# Substitutions in a minibinder against a bacterial PTS EIIA protein

The target was a bacterial protein containing a PTS EIIA type-2 domain, and the sequence shown may be only part of it. Its site spanned helices, strands and loops, mixing hydrophobic side chains with serines, histidines and several basic residues.

Target sequence: MDDDILTIEEVARYLRVSERTVYDWAQKGEIPSGKIGTVWRFKKSDIERWVNERLSSNRPAGLIGSIQIQNIIAPNRVIFLNYAKKKDALVALAENLASAPQIKNKQDLVAEILRREDLMSTAIGRGIAIPHVRLSSVTDLVVSVGVSKCDIKDFQSLDDVPVRLLFMIAAAYNQHAYYLQTLSFFSARLKAAELRDSLLACSTPQEVYELLIKQDE

The starting design was a 68-residue minibinder that met this site with its first and third helices.

Starting sequence: SDEEEFLRQLGRRLMGFFKADTGVDDPAITRDAREALARLEESGSPRAFGDFLEALLRAWEAADRANQ

A model of the two together, with the target as the first chain:
Amino acid sequence: MDDDILTIEEVARYLRVSERTVYDWAQKGEIPSGKIGTVWRFKKSDIERWVNERLSSNRPAGLIGSIQIQNIIAPNRVIFLNYAKKKDALVALAENLASAPQIKNKQDLVAEILRREDLMSTAIGRGIAIPHVRLSSVTDLVVSVGVSKCDIKDFQSLDDVPVRLLFMIAAAYNQHAYYLQTLSFFSARLKAAELRDSLLACSTPQEVYELLIKQDE
Amino acid sequence: SDEEEFLRQLGRRLMGFFKADTGVDDPAITRDAREALARLEESGSPRAFGDFLEALLRAWEAADRANQ
């Protein structure tokens, strides 16, 4: 899916604010943005999501809410895993995540995911882990989903439930809001046993992807 | 409730993620997030969880500036 790239002028016109305001927001990391060389550029889908979150008076606090799954997961970034050891599962999933064009350095991603996991387990309970990093070699937030065919018992989960669902997140440094929003989104959706059980019952990665997209709707 | 306890556990986990991810332990940077976490520990409500996420976001922004 192609995503339009906007200039400061185009964002300012869309939001009906001054160019100076957009520039200031970008400098402070308050609007989804990135630099190509010395100039600010913006993905249209990111700006639309950012605006929707800020204009919705009916939403809970602004970090909990709508993520468009198709913007951060592609069908080829859902895989089955069959490794009993945490490290093997993380390497396999990180290598899959590195297939995304947003990942500019595969070896950096794999190494940093493992280093981050060693600092503190990313298991959040109920069979879910959310391995994650923010890296300068990542240009935009992307996710890979791993559905394990076996229990992964060495995640040190607080509720002693072995991990079977992994949502691996790589993000750019200026995406801390989007990063927390993504963590919150998956945590909120996956608290329900029905969804977790349905994901685990899928026979193909495509079925997993379609189920995730359907639940987003 | 089960949901309330899950949100408490998630809040503690996310605070741990902040420390692991940024390496920042400065009390001035973390104060508001720690106070919001304490309120989440009391109530377990989605509202308190949302408040915690916003305070954690501000702490993350401050930590990123300090690390530059």
């Amino acid at each position: 899916m192609d995503d339009d790239i906007l200039t400061i002028e185009e964002v300012a016109r869309y939001l009906r604010v001054s160019e100076r305001t957009v520039y200031d927001w970008a400098q402070k990391g308050e609007i989804p943005s990135g630099k190509i060389g010395t100039v600010w550029r913006f993905k249209k889908s990111d700006i639309e999501r950012w605006v929707n979150e800020r204009l919705s008076s009916n939403r809970p606090a602004g970090l909990i809410g709508s993520i468009q799954i198709q913007n951060i997961i592609a069908p080829n970034r859902v895989i089955f895993l069959n490794y009993a050891k945490k490290k093997d599962a993380l390497v396999a999933l990180a290598e899959n995540l590195a297939s995304a064009p947003q990942i500019k350095n595969k070896q950096d991603l794999v190494a940093e995911i493992l280093r981050r996991e060693d600092l503190m387990s990313t298991a959040i309970g109920r069979g879910i882990a959310i391995p994650h990093v923010r890296l300068s070699s990542v240009t935009d937030l992307v996710v890979s989903v791993g559905v394990s065919k076996c229990d992964i018992k060495d995640f040190q989960s607080l509720d002693d439930v072995p991990v079977r669902l992994l949502f691996m997140i790589a993000a750019a440094y200026n995406q801390h809001a989007y990063y927390l929003q993504t963590l919150s989104f998956f945590s909120a959706r996956l608290k329900a046993a029905e969804l977790r059980d349905s994901l685990l019952a899928c026979s193909t990665p495509q079925e997993v992807y379609e189920l995730l997209i359907k639940q987003d709707e | 409730s089960d949901e309330e306890e899950f949100l408490r556990q998630l809040g503690r986990r996310l605070m741990g993620f902040f420390k692991a991810d940024t390496g920042v332990d400065d009390p001035a940077i973390t104060r508001d997030a720690r106070e919001a976490l304490a309120r989440l520990e009391e109530s377990g409500s989605p509202r308190a969880f949302g408040d915690f996420l916003e305070a954690l976001l501000r702490a993350w922004e401050a930590a990123d500036r300090a690390n530059q």

All structures and outcomes here were computed, and none was measured in an experiment. Each mutant was made from the running best and compared with it.

## Phe6→Arg

Phe6→Arg ranked worse than the starting design and was not kept. In the binder's first helix, Phe6 had rested against the target's Arg126 and Lys191. Arginine reached both residues but placed a positive charge near Arg126. Repulsion probably made it a poorer partner than an uncharged ring, which can lie along the hydrocarbon stems of basic side chains.

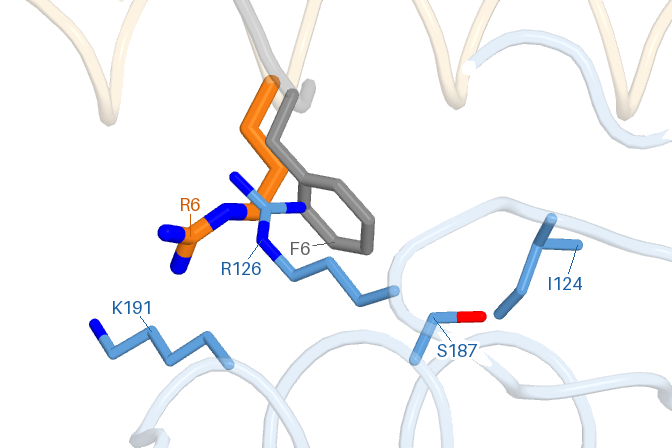
Phe6→Arg, with the old side chain in gray, the new one in orange, and target residues Ile124, Arg126, Ser187 and Lys191 in blue. Throughout, dashed lines are the polar contacts of just the one model drawn; the text goes by what most predictions agree on, which may be fewer bonds.

## Phe17→Asn

Phe17→Asn gave a better predicted binder, which became the running best. The first-helix phenylalanine had lain against the target's Met120, Thr122, Ile124 and His132. Asparagine kept only Met120 from that group and added a hydrogen bond to target Arg116, suggesting that a small neutral amide suited this partly polar spot.

Elsewhere, binder Phe6, Ala20 and Leu53 gained contact with target Ile128, Arg116 and Ser184, respectively. Binder Glu3 lost its salt bridge to target Lys191, and binder Leu10 and Arg13 parted from target Ser187 and Met120. The benefit may therefore have involved more than the new hydrogen bond.

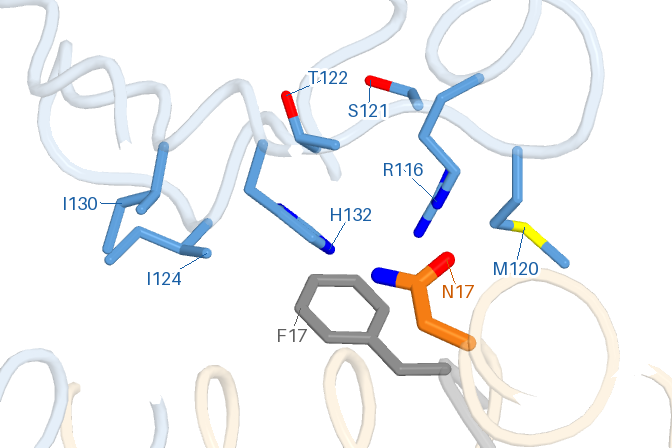
Phe17→Asn among target residues Arg116, Met120, Ser121, Thr122, Ile124, Ile130 and His132.

## Ala20→Val

Ala20→Val was computed to be unfavorable, so alanine stayed. This first-helix residue sat against the target's Arg116 and Leu119, and valine kept both neighbors while adding Met120. The contacts alone did not explain the decline, although valine's branched side chain generally suits a helix less well than alanine's methyl group.

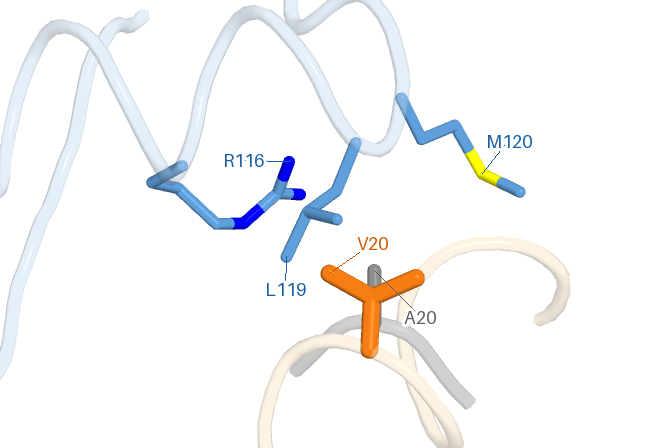
Ala20→Val beside target residues Arg116, Leu119 and Met120.

## Asp2→Glu

Asp2→Glu ranked about the same and was not adopted. At the start of the binder's first helix, either acid formed a salt bridge and a backbone hydrogen bond with the target's Arg126. The pairing apparently had room for an extra methylene group but gained nothing from it.

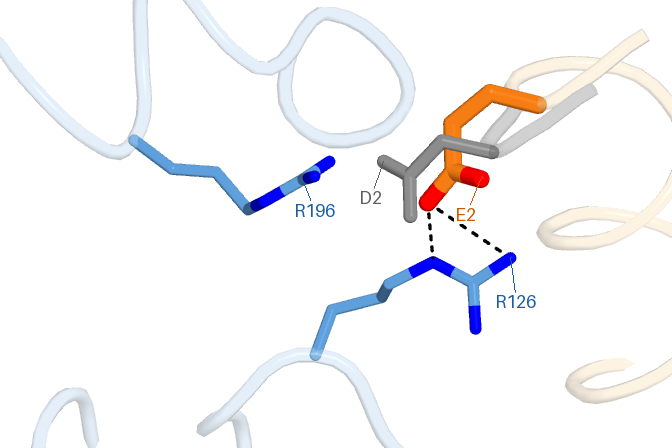
Asp2→Glu with target residues Arg126 and Arg196.

## Glu5→Leu

Glu5→Leu was predicted to be harmful, leaving the running best unchanged. Glu5, in the first helix, only grazed the target's Arg126, and leucine found no lasting partner. The hydrogen bond from binder Asn17 to target Arg116 also disappeared. That loss, or the removal of a negative charge near a basic patch, may have accounted for the result.

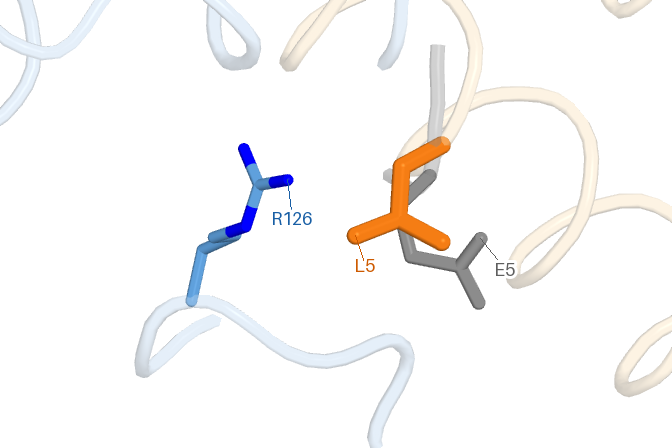
Glu5→Leu near target residue Arg126.

## Gly16→Gln

With Gly16→Gln the design ranked better, and the substitution was carried forward alongside Asn17. Glycine had made only marginal contact with the target's Met120, while glutamine brushed Met120 and Leu158. Such light contacts explained little. A plausible reason lay within the binder, since replacing a flexible glycine could have steadied the first helix.

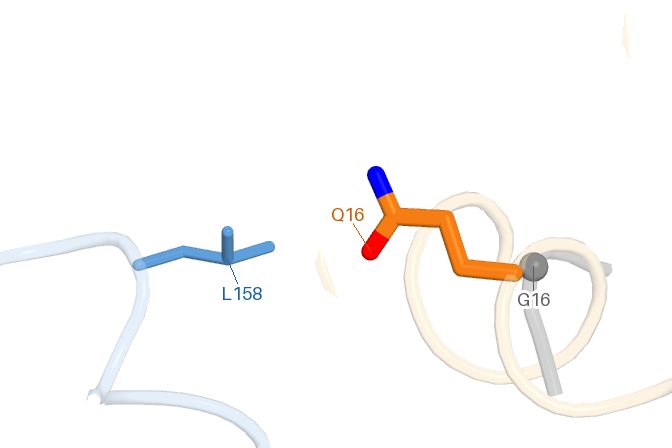
Gly16→Gln near target residue Leu158.

## Glu3→Asp

Glu3→Asp produced a poorer predicted binder and was dropped. Both acids lay against the target's Lys191 from the beginning of the first helix. Farther away, binder Gln16 settled onto target Met120, while binder Leu53 left target Ser184. These shifts offered no clear cause, though aspartate's shorter reach may have placed its charge less well.

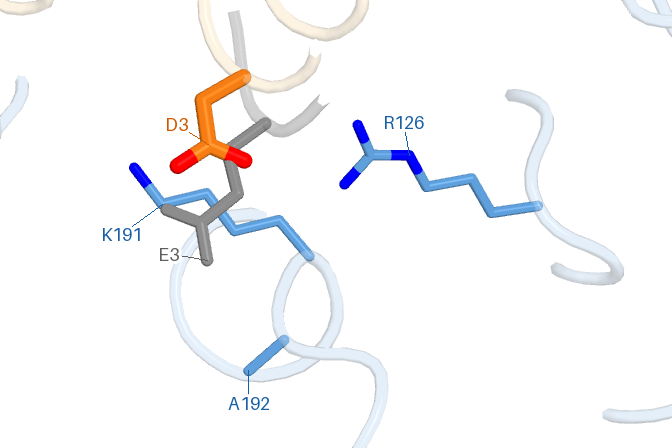
Glu3→Asp with target residues Arg126, Lys191 and Ala192.

## Ala20→Val + Asp21→Val

Ala20→Val + Asp21→Val ranked far worse, and neither substitution was kept. In the running best, these first-helix neighbors both engaged the target's Arg116. Ala20 touched it and target Leu119, while Asp21 formed a salt bridge with it and a hydrogen bond with target His132.

The mutant could not be placed reliably on the target, so its contacts were unknown. Valine can supply neither of aspartate's polar interactions, which probably added to the cost already seen for Ala20→Val, but Asp21→Val was never tried alone.

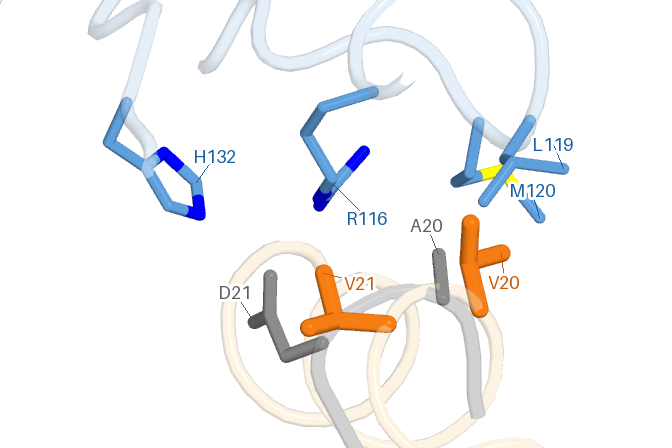
Ala20→Val + Asp21→Val, laid onto the earlier design's pose, with target residues Arg116, Leu119, Met120 and His132.

## Asn17→Glu

Asn17→Glu was predicted to be severely damaging, and asparagine remained. Asn17 had touched the target's Met120 and hydrogen-bonded to its Arg116 and the backbone of its Ser121. Glutamate retained Met120, formed a salt bridge with Arg116 and hydrogen-bonded to target His132, but the binder shifted on the site.

Binder Glu3 and Asp21 gained salt bridges to target Lys191 and Arg134, and binder Gln16 met Met120. Meanwhile, binder Asp2 lost its salt bridge to target Arg126, and binder Phe6 and Arg13 came off target Ile128 and Ile124. The longer, charged side chain seemed to favor a placement whose new ion pairs did not repay those losses.

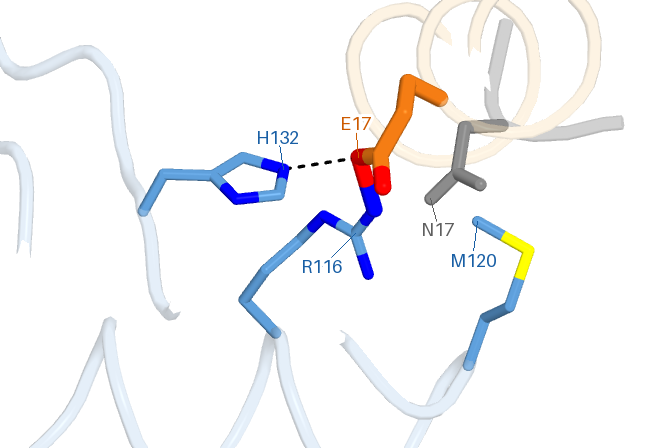
Asn17→Glu, with the old binder laid onto the new pose, beside target residues Arg116, Met120 and His132.

## Leu7→Tyr + Ala20→Glu

The pair Leu7→Tyr + Ala20→Glu was computed to be strongly unfavorable and was set aside. In the first helix, Leu7 had only skimmed the target's Ser187, whereas tyrosine leaned on its Lys191. Glu20 kept alanine's contact with target Leu119 but lost Arg116, forming no salt bridge despite the opposite charges. This fitted a preference for a small residue at binder position 20, although the tyrosine could equally have been responsible.

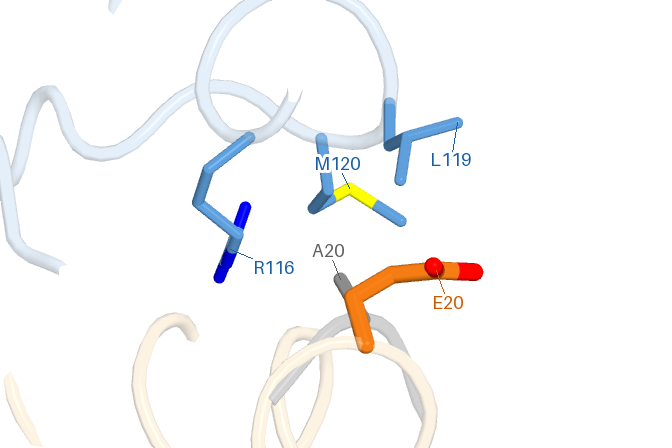
Ala20→Glu beside target residues Arg116, Leu119 and Met120.

## Asp64→Pro

Asp64→Pro made a much poorer predicted binder and was not retained. From the third helix, Asp64 had formed a salt bridge with the target's Arg134 and had both touched and hydrogen-bonded to its His176. Proline held no stable contact, and binder Leu57 also lost His176. Binder Gln16 gained contact with target Met120, and binder Asp21 gained a backbone hydrogen bond with Arg134. Proline lacks both the charge and a backbone amide hydrogen, so it likely removed an anchor and disturbed the helix.

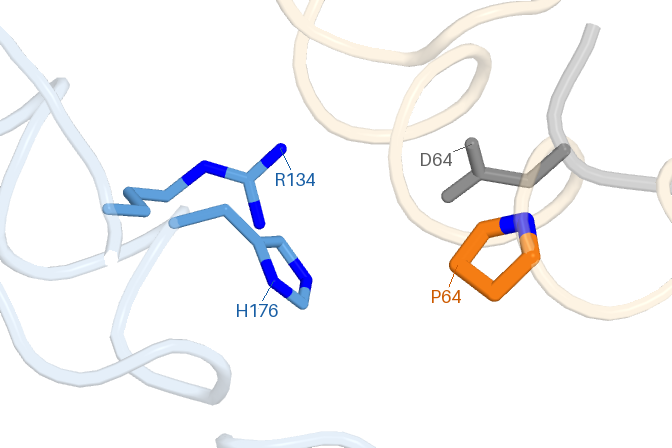
Asp64→Pro with target residues Arg134 and His176.

## Leu10→Phe + Trp60→Tyr

Leu10→Phe + Trp60→Tyr ranked far better, and both substitutions entered the running best. In the first helix, Leu10 had rested on the target's Ile124, while phenylalanine also reached its Ile130, Leu183 and Ser187. In the third helix, Tyr60 kept tryptophan's contacts with target His176 and Leu180 but gave up Tyr179. Binder Gln16 also closed onto target Met120.

Fuller occupation of a mostly hydrophobic patch by Phe10 was a plausible explanation, but no mutant separated its contribution from that of Tyr60.

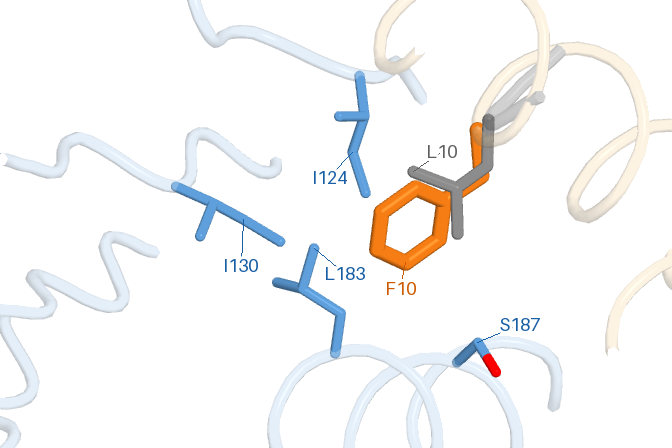
Leu10→Phe among target residues Ile124, Ile130, Leu183 and Ser187.

## Leu53→Phe + Leu56→Val

Together, Leu53→Phe + Leu56→Val were predicted to be harmful, so both third-helix leucines stayed. Leu53 had contacted the target's Leu63 and Ser184, and phenylalanine exchanged Leu63 for target Leu180 and Leu183. Val56 sat more firmly against Leu180 than leucine had.

Binder Leu14 switched from Leu183 to Leu180, and binder Asp2 gained a backbone hydrogen bond with target Arg126. The ring may have displaced useful packing, or valine may have weakened the helix, but the two effects could not be distinguished.

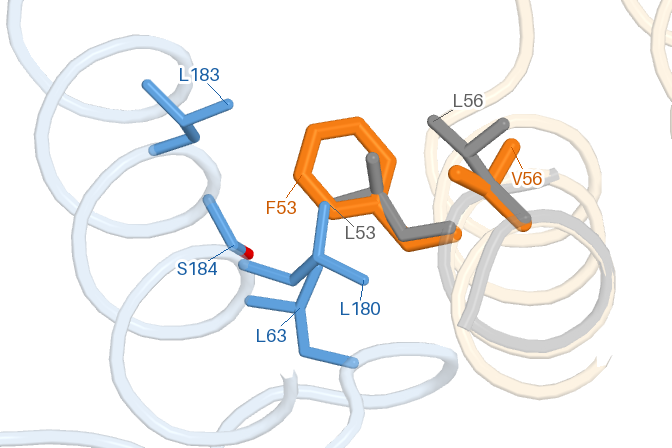
Leu53→Phe + Leu56→Val with target residues Leu63, Leu180, Leu183 and Ser184.

## Glu54→Gln

Glu54→Gln was predicted to be harmless, ranking about level with the running best, and was not carried forward. The contact made by this third-helix residue moved along a target loop from Gly62 to Leu63. Glutamate had no salt bridge there, which may explain why its charge was dispensable.

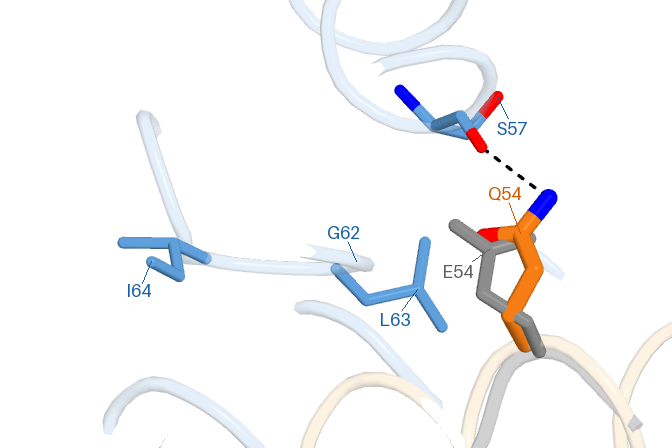
Glu54→Gln near target residues Ser57, Gly62, Leu63 and Ile64.

## Phe6→Ser + Phe10→Ile

The mutant carrying Phe6→Ser + Phe10→Ile ranked far worse, and the running best stood. Phe6 had spread across the target's Ile124, Arg126, Ile128, Ser187, Leu190 and Lys191, whereas serine scarcely reached Arg126. Ile10 retained target Ile124 and Ser187 but lost Ile130 and Leu183. Binder Asp2 lost a salt bridge to target Arg196 and gained a backbone hydrogen bond with Arg126. Removing both rings probably left the hydrophobic patch poorly covered, though each substitution's share was unknown.

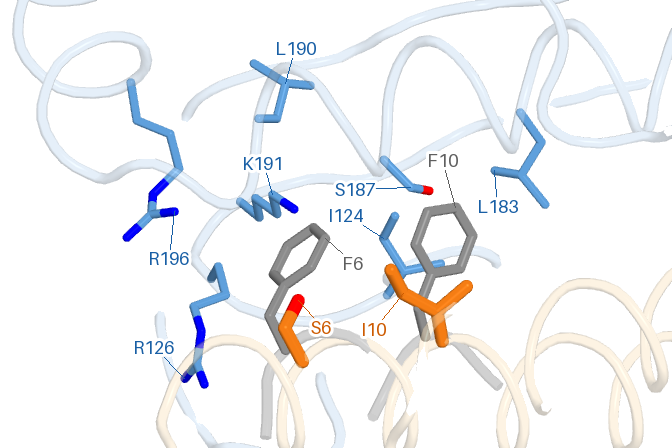
Phe6→Ser + Phe10→Ile with target residues Ile124, Arg126, Leu183, Ser187, Leu190, Lys191 and Arg196.

## Leu10→Phe + Gly16→Gln + Phe17→Asn + Trp60→Tyr

The overall best design carried these four substitutions. It ranked far better than the start, and its interface was predicted with confidence.

Final sequence: SDEEEFLRQFGRRLMQNFKADTGVDDPAITRDAREALARLEESGSPRAFGDFLEALLRAYEAADRANQ

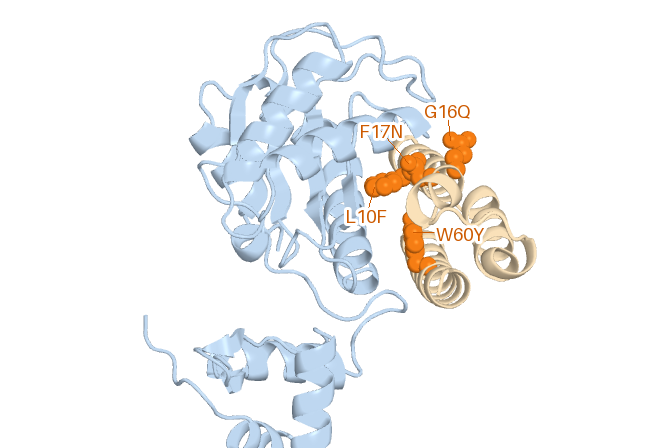
The whole final complex, with the target in pale blue, the binder in pale orange and the side chains that differ from the start as orange spheres.

## What the predictions favored

On the binder's first helix, the predictions favored aromatic rings at positions 6 and 10, covering the target's Ile124, Ile128, Ile130, Leu183 and Leu190. Nearby acids complemented the target's basic Arg126, Lys191 and Arg196. Either aspartate or glutamate served at binder position 2, while glutamate outranked the alternatives tried at 3 and 5. Binder Arg13 hydrogen-bonded to target backbone but was never varied.

Around the target's Arg116, Met120 and His132, the preferred binder had glutamine rather than glycine at 16, a short neutral amide at 17, a small alanine at 20 and aspartate at 21. Its third helix supplied nonpolar packing through Leu53, Leu57 and an aromatic ring at 60, with Asp64 holding the target's Arg134 and His176.

The predictions disfavored a positive charge at binder position 6, phenylalanine or glutamate at 17, valine at 20 and proline at 64. Paired substitutions also argued against giving up the rings at 6 and 10, removing the acid at 21, enlarging 7 and 20, or replacing the leucines at 53 and 56. Added contacts and salt bridges did not by themselves make a better predicted binder.